# Exploring an antibody interface with acylphosphatase

The target is acylphosphatase from Hyphomicrobiales: MTTDPLTVHVAIEGRVQGVGYRAWCADEAAARDLSGWVRNVTGGAVEAVFTGPSDSVVDMLDALWHGPPFARVSLIRDLEAAEPASGAFAVRESA

The starting antibody Fv, numbered sequentially along each chain, is: VH: QVQLQESGPGLVKPSETLSLTCTVSGFSISNNGWHWVRQAPGKGLEWLGVIYSNGNTNYNTPFTSRLTISVDTSKNQFSLKLSSVTAADTAVYYCARLKSINETHWGQGTLVTVSS VL: EIVLTQSPDFQSVTPKEKVTITCRASQSVGSFLHWYQQKPDQSPKLLIKHAKVSLSGIPSRFSGSGSGTDFTLTINSLEAEDAATYYCQQSTANPRTFGQGTKLEIK

Predicted structure:
Amino acid sequence: MTTDPLTVHVAIEGRVQGVGYRAWCADEAAARDLSGWVRNVTGGAVEAVFTGPSDSVVDMLDALWHGPPFARVSLIRDLEAAEPASGAFAVRESA
Amino acid sequence: QVQLQESGPGLVKPSETLSLTCTVSGFSISNNGWHWVRQAPGKGLEWLGVIYSNGNTNYNTPFTSRLTISVDTSKNQFSLKLSSVTAADTAVYYCARLKSINETHWGQGTLVTVSS
Amino acid sequence: EIVLTQSPDFQSVTPKEKVTITCRASQSVGSFLHWYQQKPDQSPKLLIKHAKVSLSGIPSRFSGSGSGTDFTLTINSLEAEDAATYYCQQSTANPRTFGQGTKLEIK
């Protein structure tokens, strides 16, 4: 159907560090065959980029609210535009 | 086919507890957020809250003291309880799965009237 | 809480016209803004997700635009079946919120 490629760059805030969120996020993104990356950032947020078909990226954005068992997401917001990612989804070092 | 269907009493007396159940068919209730939304007659949509499969809930601010949303995975159901109701709680109540483009589903809605 | 304000509240429209509905957020919601159509006695139907992404099966005359605080739903060549109430909804923060609605009626 008419799903153009989409890249999104987001901050995920709440109780999202120290609860396995990055590993969970990487698994969910890989299951959707998305490219991109996820990392912890100073201040407690998780930062991520997702690239793929727009319906898959939108599905991933909704999934981010779920998180692993001890996560509690309070806010998901756009960050500045990012270059489209390619290749396997990766966990990056904290910033 | 994913279907959501609300069930529960259509008439509730003031000061009592409004209780509704949403039965999900065609899909497992796990790994999703499950929402309740209501609409008073002639009014707009009002988000009540969500429960995620990990048991976490978020409730709209006016309802935090009166609202409980719960999930029963063995029955593939999630539920709403709203205590101490008044006539202002008369509305059509919808359960919803607000996910991806092709995976957003709403129940058909059930009118609950709060009246003596 | 993020307040969404739609404009207009009501519009009487002629078939084939281009119709524009706006939604303004009290603070940035980025691209996390969605549009629903609701016909009388029916549940809402998602039209546009994440500001601009159209659902499969939605007529191509519906399009969305905007980001941040200002968003637009456009119906390019209105049809009689499009008479309905339209709502915007944000998902950047809990509580999720809806706009007050825009009712379109056919002249």

All structures and binding effects here are computed predictions, so experiments might tell a different story.

## The VH loops

Q: Round 1 tries VH Asn31→Lys/Ile101→Leu. Asn31, in CDR-H1, grazes target His66, while Ile101, in CDR-H3, rests against target Asp55. Is the variant a weaker or stronger partner?

A: Apparently neither, by prediction, so the starting design remains the parent sequence, the one each change is made from. VH Lys31 finds no stable contact, VH Leu101 meets target Asp55 and Asp59, and VL Ala93 settles against target Leu75. The extra packing brings no net benefit.

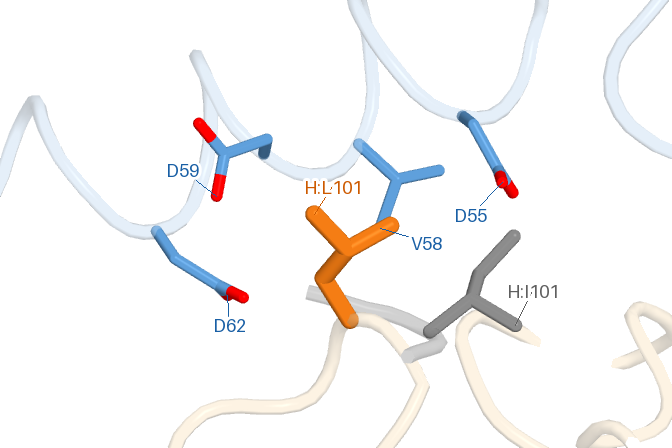
VH Ile101→Leu is shown near target Asp55, Val58, Asp59 and Asp62, with the old side chain gray, the new one orange and target residues blue. Each close-up shows one of several predicted models, with close polar atoms joined by dashes; the discussion ignores those that don't recur across predictions.

Q: VH Gly55, in CDR-H2, has no lasting contact with the target. How does Gly55→Leu affect binding in round 2?

A: Favourably: predicted binding improves, and the change joins the parent sequence. The leucine makes no lasting contact either, but neighbouring VH Asn54 gains a hydrogen bond to the backbone of target Ala71, while VL Lys49 leaves target Val58. Replacing a flexible glycine may steady the loop.

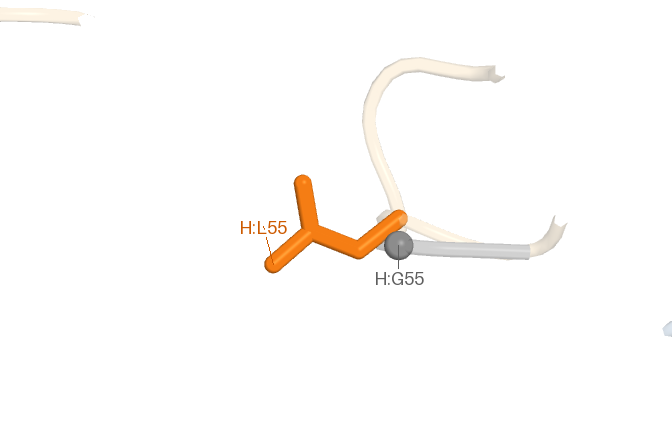
VH Gly55→Leu is shown with no target residue near enough to draw.

Q: VH Lys99, in CDR-H3, forms a salt bridge with target Asp59 and leans on target Asp62. Is Lys99→Ala an upgrade in round 3?

A: No, more of a predicted sidegrade, and the parent sequence stands. Alanine gives up the bridge and only brushes target Asp62. The bridge may be worth little overall, as is common when water competes for the charges.

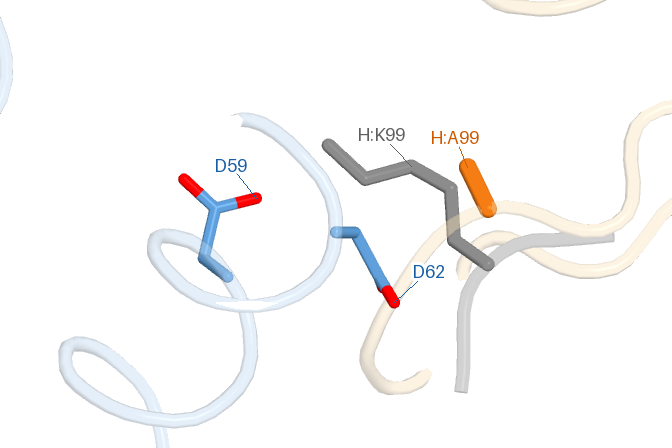
VH Lys99→Ala is shown beside target Asp59 and Asp62.

Q: Round 4 tries VH Thr57→His in CDR-H2, where the threonine's backbone hydrogen-bonds to target Arg72. Does this make a weaker or stronger partner?

A: Weaker, the prediction suggests, so threonine stays. Histidine holds no stable contact, and amid other shifts, the bonds from VH Asn54 to target Ala71 and from the VH Ser53 backbone to target His66 disappear. Threonine's branched side chain may help position the loop's backbone.

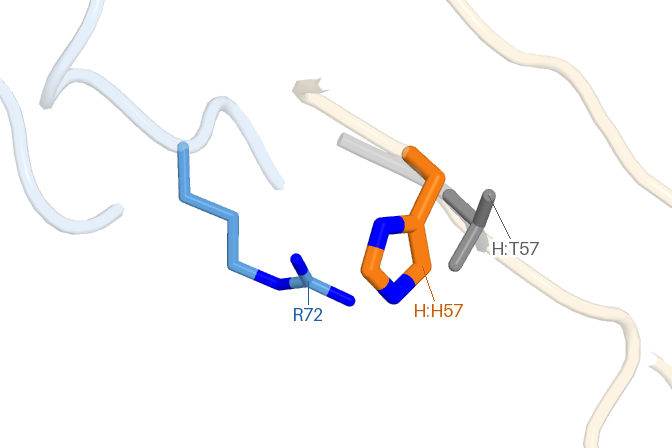
VH Thr57→His is shown beside target Arg72.

Q: VH Ser53, in CDR-H2, hydrogen-bonds to target His66 through both backbone and side chain. What is the effect of Ser53→Lys in round 5?

A: Unfavourable: modelled binding suffers, and the change is dropped. Lysine keeps the backbone bond and lies against target His66, but the side-chain bond is gone. Serine's short hydroxyl probably suits that histidine better than added bulk does.

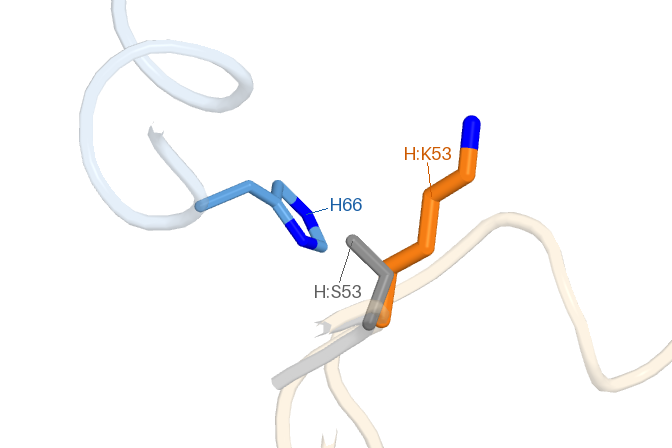
VH Ser53→Lys is shown beside target His66.

## CDR-L3 and the VH loops around the target helix

Q: Round 6 tries VL Ala93→Ser/Asn94→Gln in CDR-L3. Ala93 skims target Trp65, Ser74 and Leu75, while Asn94 rests on that tryptophan and shares a backbone hydrogen bond with target Ser74. Is the pair an upgrade?

A: No, a predicted downgrade, and neither change is kept. VL Ser93 skims the same residues, and VL Gln94 still meets target Trp65 but loses the backbone bond. CDR-H2 also loses bonds to target His66 and Ala71. The fit may shift across both chains, though neither change can be blamed alone.

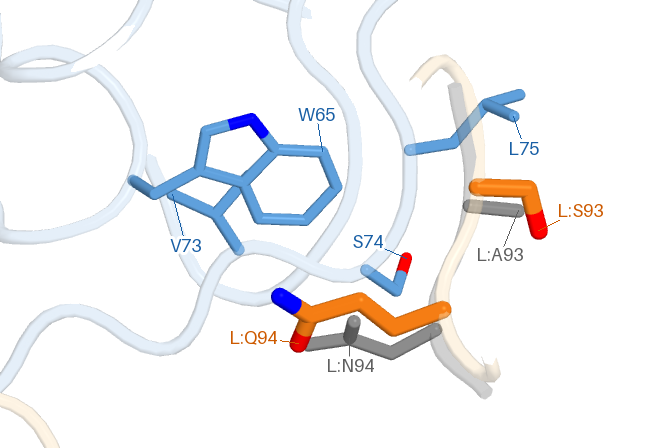
VL Ala93→Ser/Asn94→Gln is shown with target Trp65, Val73, Ser74 and Leu75.

Q: Round 7 tries VH Ser100→Gly/Ile101→Leu in CDR-H3. The Ser100 backbone hydrogen-bonds to target Asp62, and Ile101 sits against target Asp55 and Val58. Is this partner weaker or stronger?

A: Stronger, it appears from the model, and both changes enter the parent sequence. The new residues keep the same contacts. Elsewhere, VL Phe32 reaches target Val10 and VL Lys49 regains target Val58, although VL Asn94 loses its backbone bond and VH Lys99 nears the like-charged target Arg32. A subtly reshaped loop may let VL sit more snugly.

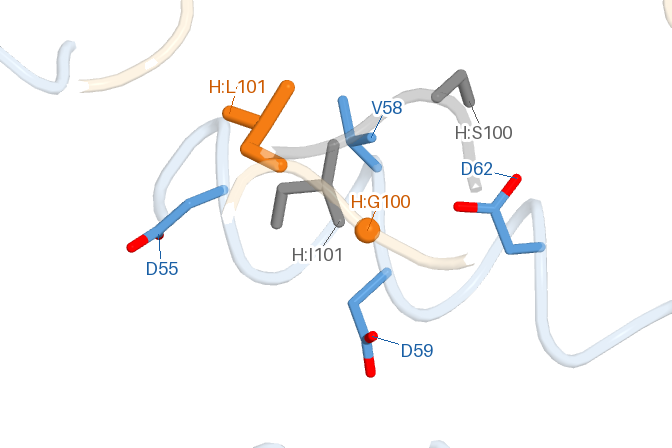
VH Ser100→Gly/Ile101→Leu is shown with target Asp55, Val58, Asp59 and Asp62.

Q: Round 8 repeats VH Ser53→Lys in the updated parent sequence, where the serine's side chain hydrogen-bonds to target His66. How does binding respond?

A: Unfavourably: predicted binding suffers again, and serine stays. Lysine trades the side-chain bond for a backbone bond and packing against target His66, and VL Phe32 loses touch with target Arg77. The missing hydroxyl remains a likely cause.

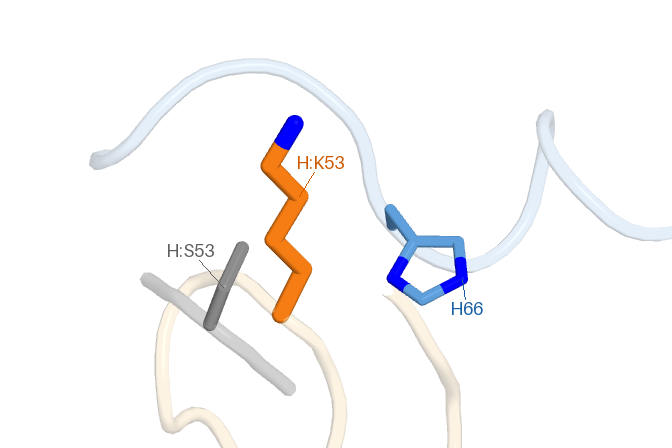
VH Ser53→Lys is shown next to target His66.

Q: Round 9 replaces the same partner of target His66 with a ring, VH Ser53→His. Is that an upgrade?

A: No, a computed downgrade, and it is discarded. The new ring lies against target His66 and hydrogen-bonds to the backbone of target Gly67. That bond apparently cannot stand in for the one serine makes.

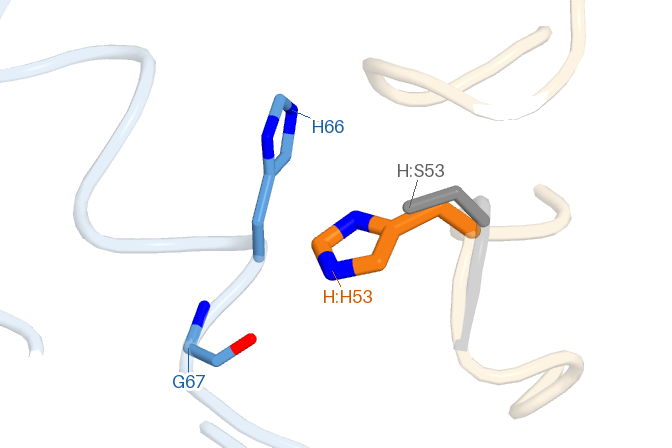
VH Ser53→His is shown with target His66 and Gly67.

## CDR-L3 and CDR-L2

Q: Round 10 tries VL Asn94→Asp/Arg96→Pro in CDR-L3. Asn94 rests against target Trp65, which Arg96 only grazes. Is the variant a weaker or stronger partner?

A: Far weaker, by prediction, and the parent sequence stands. The model cannot place this binder reliably, so there are no contacts to interpret. Proline may distort the loop, or the shift toward negative charge may suit the acidic target helix poorly, but the two changes cannot be separated.

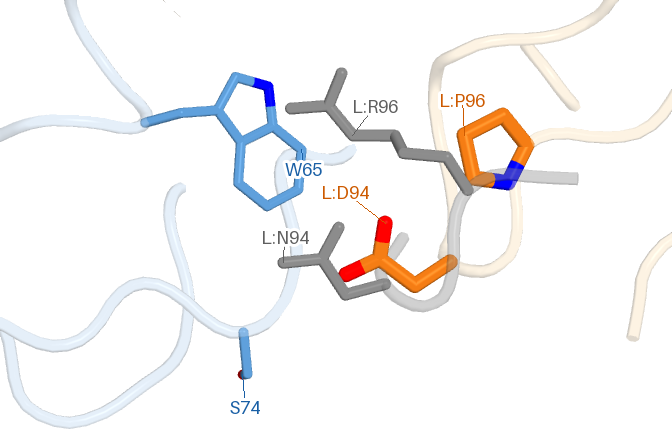
VL Asn94→Asp/Arg96→Pro is shown with target Trp65 and Ser74.

Q: VL Ser91, in CDR-L3, makes only glancing contact with target Trp65. What does Ser91→Arg do to binding in round 11?

A: The effect is very unfavourable: predicted binding suffers badly, and the change is dropped. Arginine forms a salt bridge with target Asp62, while the framework residue VL Lys49 loses its own bridge to that aspartate. The bulky newcomer may displace an existing partner and crowd the site.

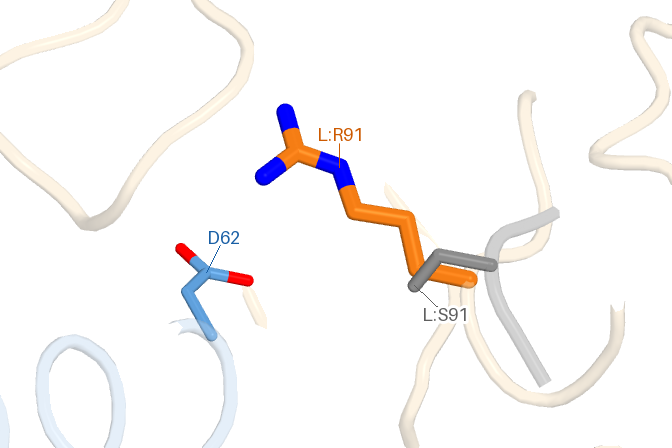
VL Ser91→Arg is shown beside target Asp62.

Q: VL Val53, in CDR-L2, lightly brushes target Ser54 and Val58. Is Val53→Leu an upgrade in round 12?

A: Yes, a large predicted upgrade, and it joins the parent sequence. Leucine just reaches target Leu6 and Val58, and VH Ser53 gains packing against target His66. A longer nonpolar side chain may suit this hydrophobic spot, but such faint contacts do not explain the size of the gain.

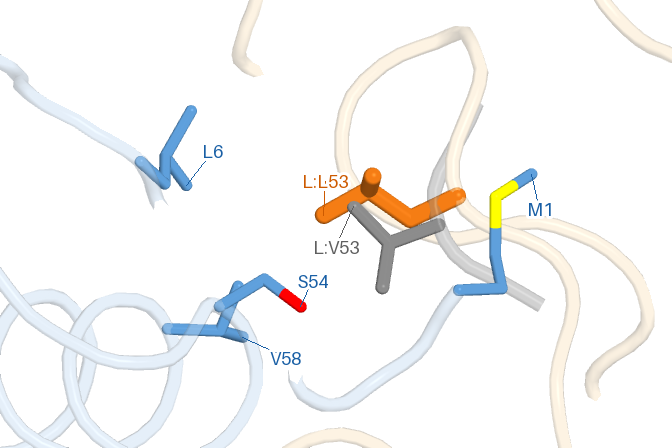
VL Val53→Leu is shown with target Met1, Leu6, Ser54 and Val58.

Q: Round 13 tries VL Arg96→Lys, at the CDR-L3 position that grazes target Trp65. Is this a weaker or stronger partner?

A: Apparently neither in the model, so arginine stays. Lysine grazes the same tryptophan, and VL Asn94 recovers its backbone bond with target Ser74. Either long, positive side chain seems to serve.

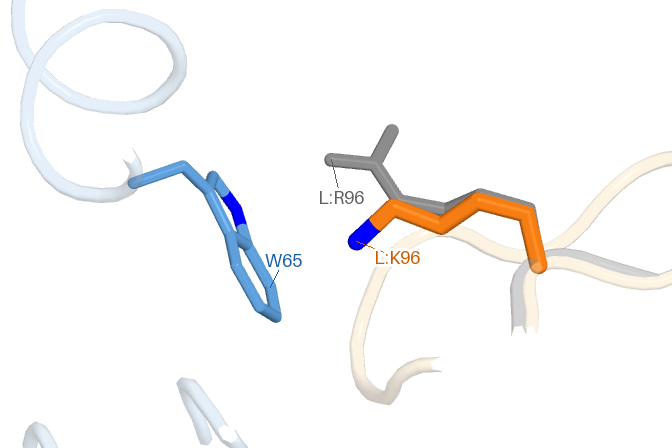
VL Arg96→Lys is shown beside target Trp65.

## CDR-H3 beside the acidic helix

Q: VH Lys99 now only skims target Asp59 and Asp62. What is the effect of Lys99→Leu in round 14?

A: Unfavourable: computed binding suffers, and lysine stays. VH Leu99 brushes target Asp62, but VH Gly100 loses its bond to that residue and VH Leu101 leaves target Asp55 and Val58. New contacts, including a salt bridge from VL Lys49 to target Asp55, do not compensate. Since alanine is tolerated in round 3, leucine's branched bulk is a likelier cause than the lost charge.

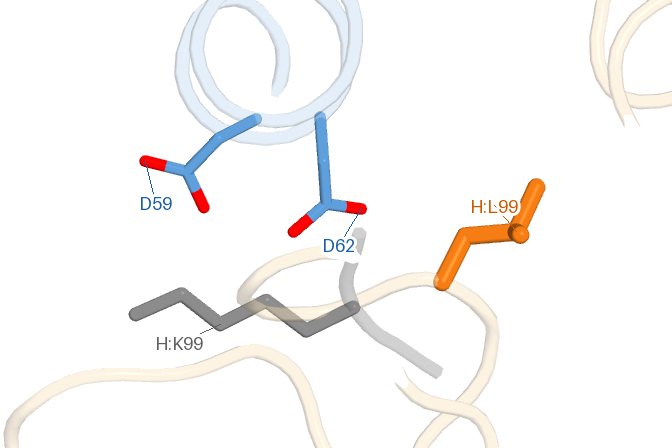
VH Lys99→Leu is shown with target Asp59 and Asp62.

Q: VH Leu101 lies against target Thr2, Asp55 and Val58. Is the reversal Leu101→Ile an upgrade in round 15?

A: No, a predicted sidegrade, so leucine remains. Isoleucine keeps the same partners, and VL Leu53 settles against target Ser54. With the isomers apparently interchangeable, the gain in round 7 probably owes more to VH Gly100.

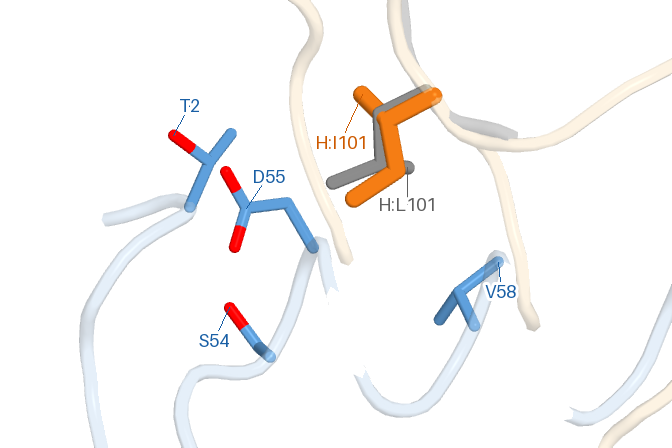
VH Leu101→Ile is shown with target Thr2, Ser54, Asp55 and Val58.

## CDR-L1 and CDR-L3

Q: Round 16 tries VL Gly30→Ile/Arg96→Phe. Gly30, in CDR-L1, just reaches target Asp78, and Arg96 grazes target Trp65. Does the pair make a weaker or stronger partner?

A: Weaker, the model suggests, and neither change is kept. Both new side chains press more closely on those target residues, and other contacts appear, although VH Ser53 loses its packing against target His66. Nonpolar bulk beside an aspartate, or the lost positive charge, could be costly, but the contacts do not settle it.

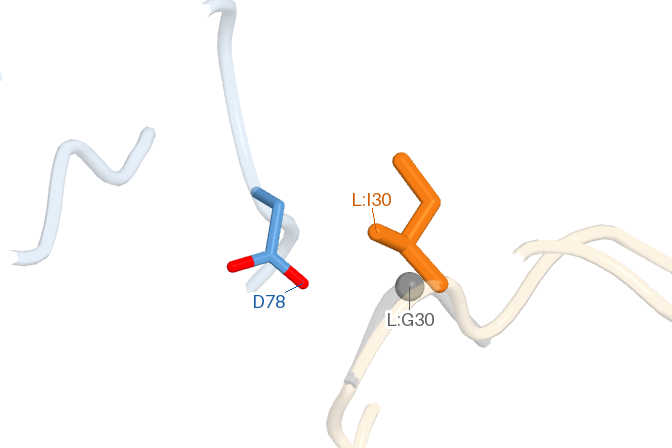
VL Gly30→Ile is shown beside target Asp78.

Q: VL Ser31, in CDR-L1, hydrogen-bonds to target Asp78 through both backbone and side chain. How does Ser31→Tyr affect binding in round 17?

A: Unfavourably: predicted binding suffers, so serine stays. Tyrosine lies against target Asp78 without those bonds, and added packing at target Arg72 and Leu75 does not make up for it. The carboxylate probably prefers hydrogen-bond donors to an aromatic surface.

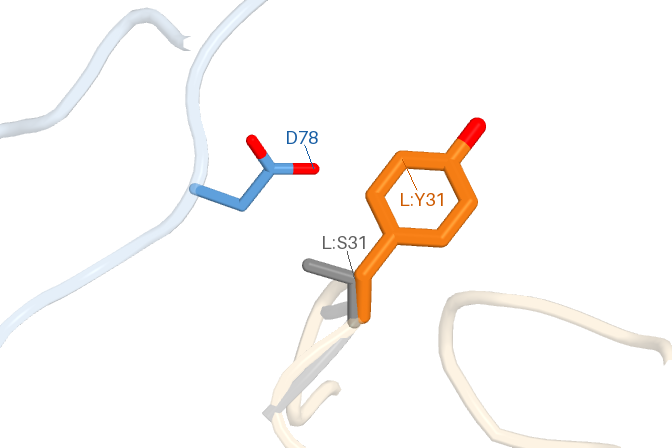
VL Ser31→Tyr is shown beside target Asp78.

Q: Round 18 tries VL Ser91→Thr, where the serine lightly brushes target Trp65. Is it an upgrade?

A: No, more of a modelled sidegrade, and the parent sequence stands. Threonine brushes the same residue, and VL Asn94 regains its backbone bond with target Ser74. Taken with round 11, this suggests the position suits a small, uncharged side chain.

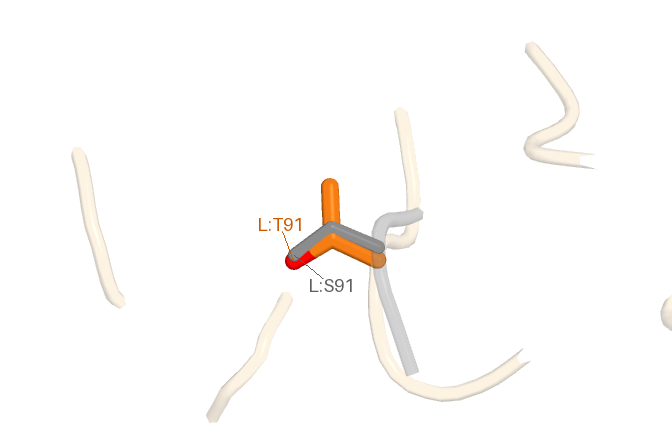
VL Ser91→Thr is shown with no target residue near enough to draw.

## The whole interface

The best design carries VH Gly55→Leu/Ser100→Gly/Ile101→Leu and VL Val53→Leu. It is predicted to bind far better than the starting design, and its interface is modelled with confidence.

Its sequence is: VH: QVQLQESGPGLVKPSETLSLTCTVSGFSISNNGWHWVRQAPGKGLEWLGVIYSNLNTNYNTPFTSRLTISVDTSKNQFSLKLSSVTAADTAVYYCARLKGLNETHWGQGTLVTVSS VL: EIVLTQSPDFQSVTPKEKVTITCRASQSVGSFLHWYQQKPDQSPKLLIKHAKLSLSGIPSRFSGSGSGTDFTLTINSLEAEDAATYYCQQSTANPRTFGQGTKLEIK

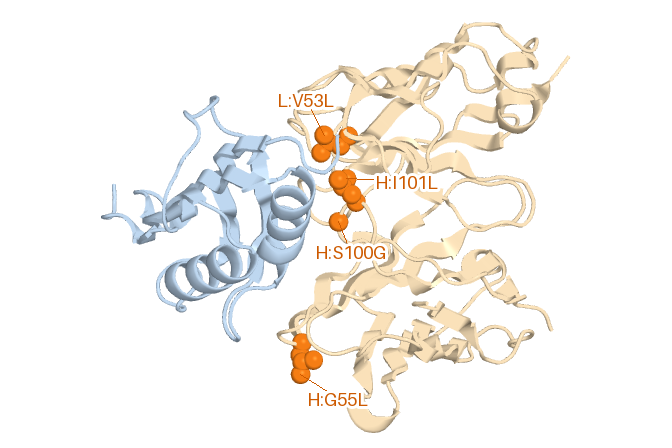
The final complex is shown with the target pale blue, the binder pale orange and the side chains that differ from the start as orange spheres.

The predictions favour keeping small hydrogen-bonding residues at the polar anchors: VH Ser53 at target His66 and VL Ser31 at target Asp78. VH Asn54, VH Asn56 and VL Thr92 bond to the target's backbone, and VH Thr57 offers its own backbone to target Arg72. Target Asp62 is held by the VH Gly100 backbone and the positive charge of VL Lys49.

Rings supply much of the packing, with VH Tyr52 on target Trp65 and His66, VL His50 on target Val58 and Leu61, and VL Phe32 across the patch around target Leu61 and Ile76. The predicted gains come from modest changes around this core: leucine at VL 53 and VH 55, and glycine at VH 100 beside either leucine or isoleucine. VL 91 accepts serine or threonine, and VL 96 arginine or lysine.

The predictions disfavour bulky replacements for the anchoring serines, histidine at VH 57, leucine at VH 99 and an arginine at VL 91 that competes for target Asp62. The paired changes that replace VL Asn94 or remove the charge at VL 96 also fare poorly. Against this target, preserving the hydrogen-bond network appears to matter more than adding contacts.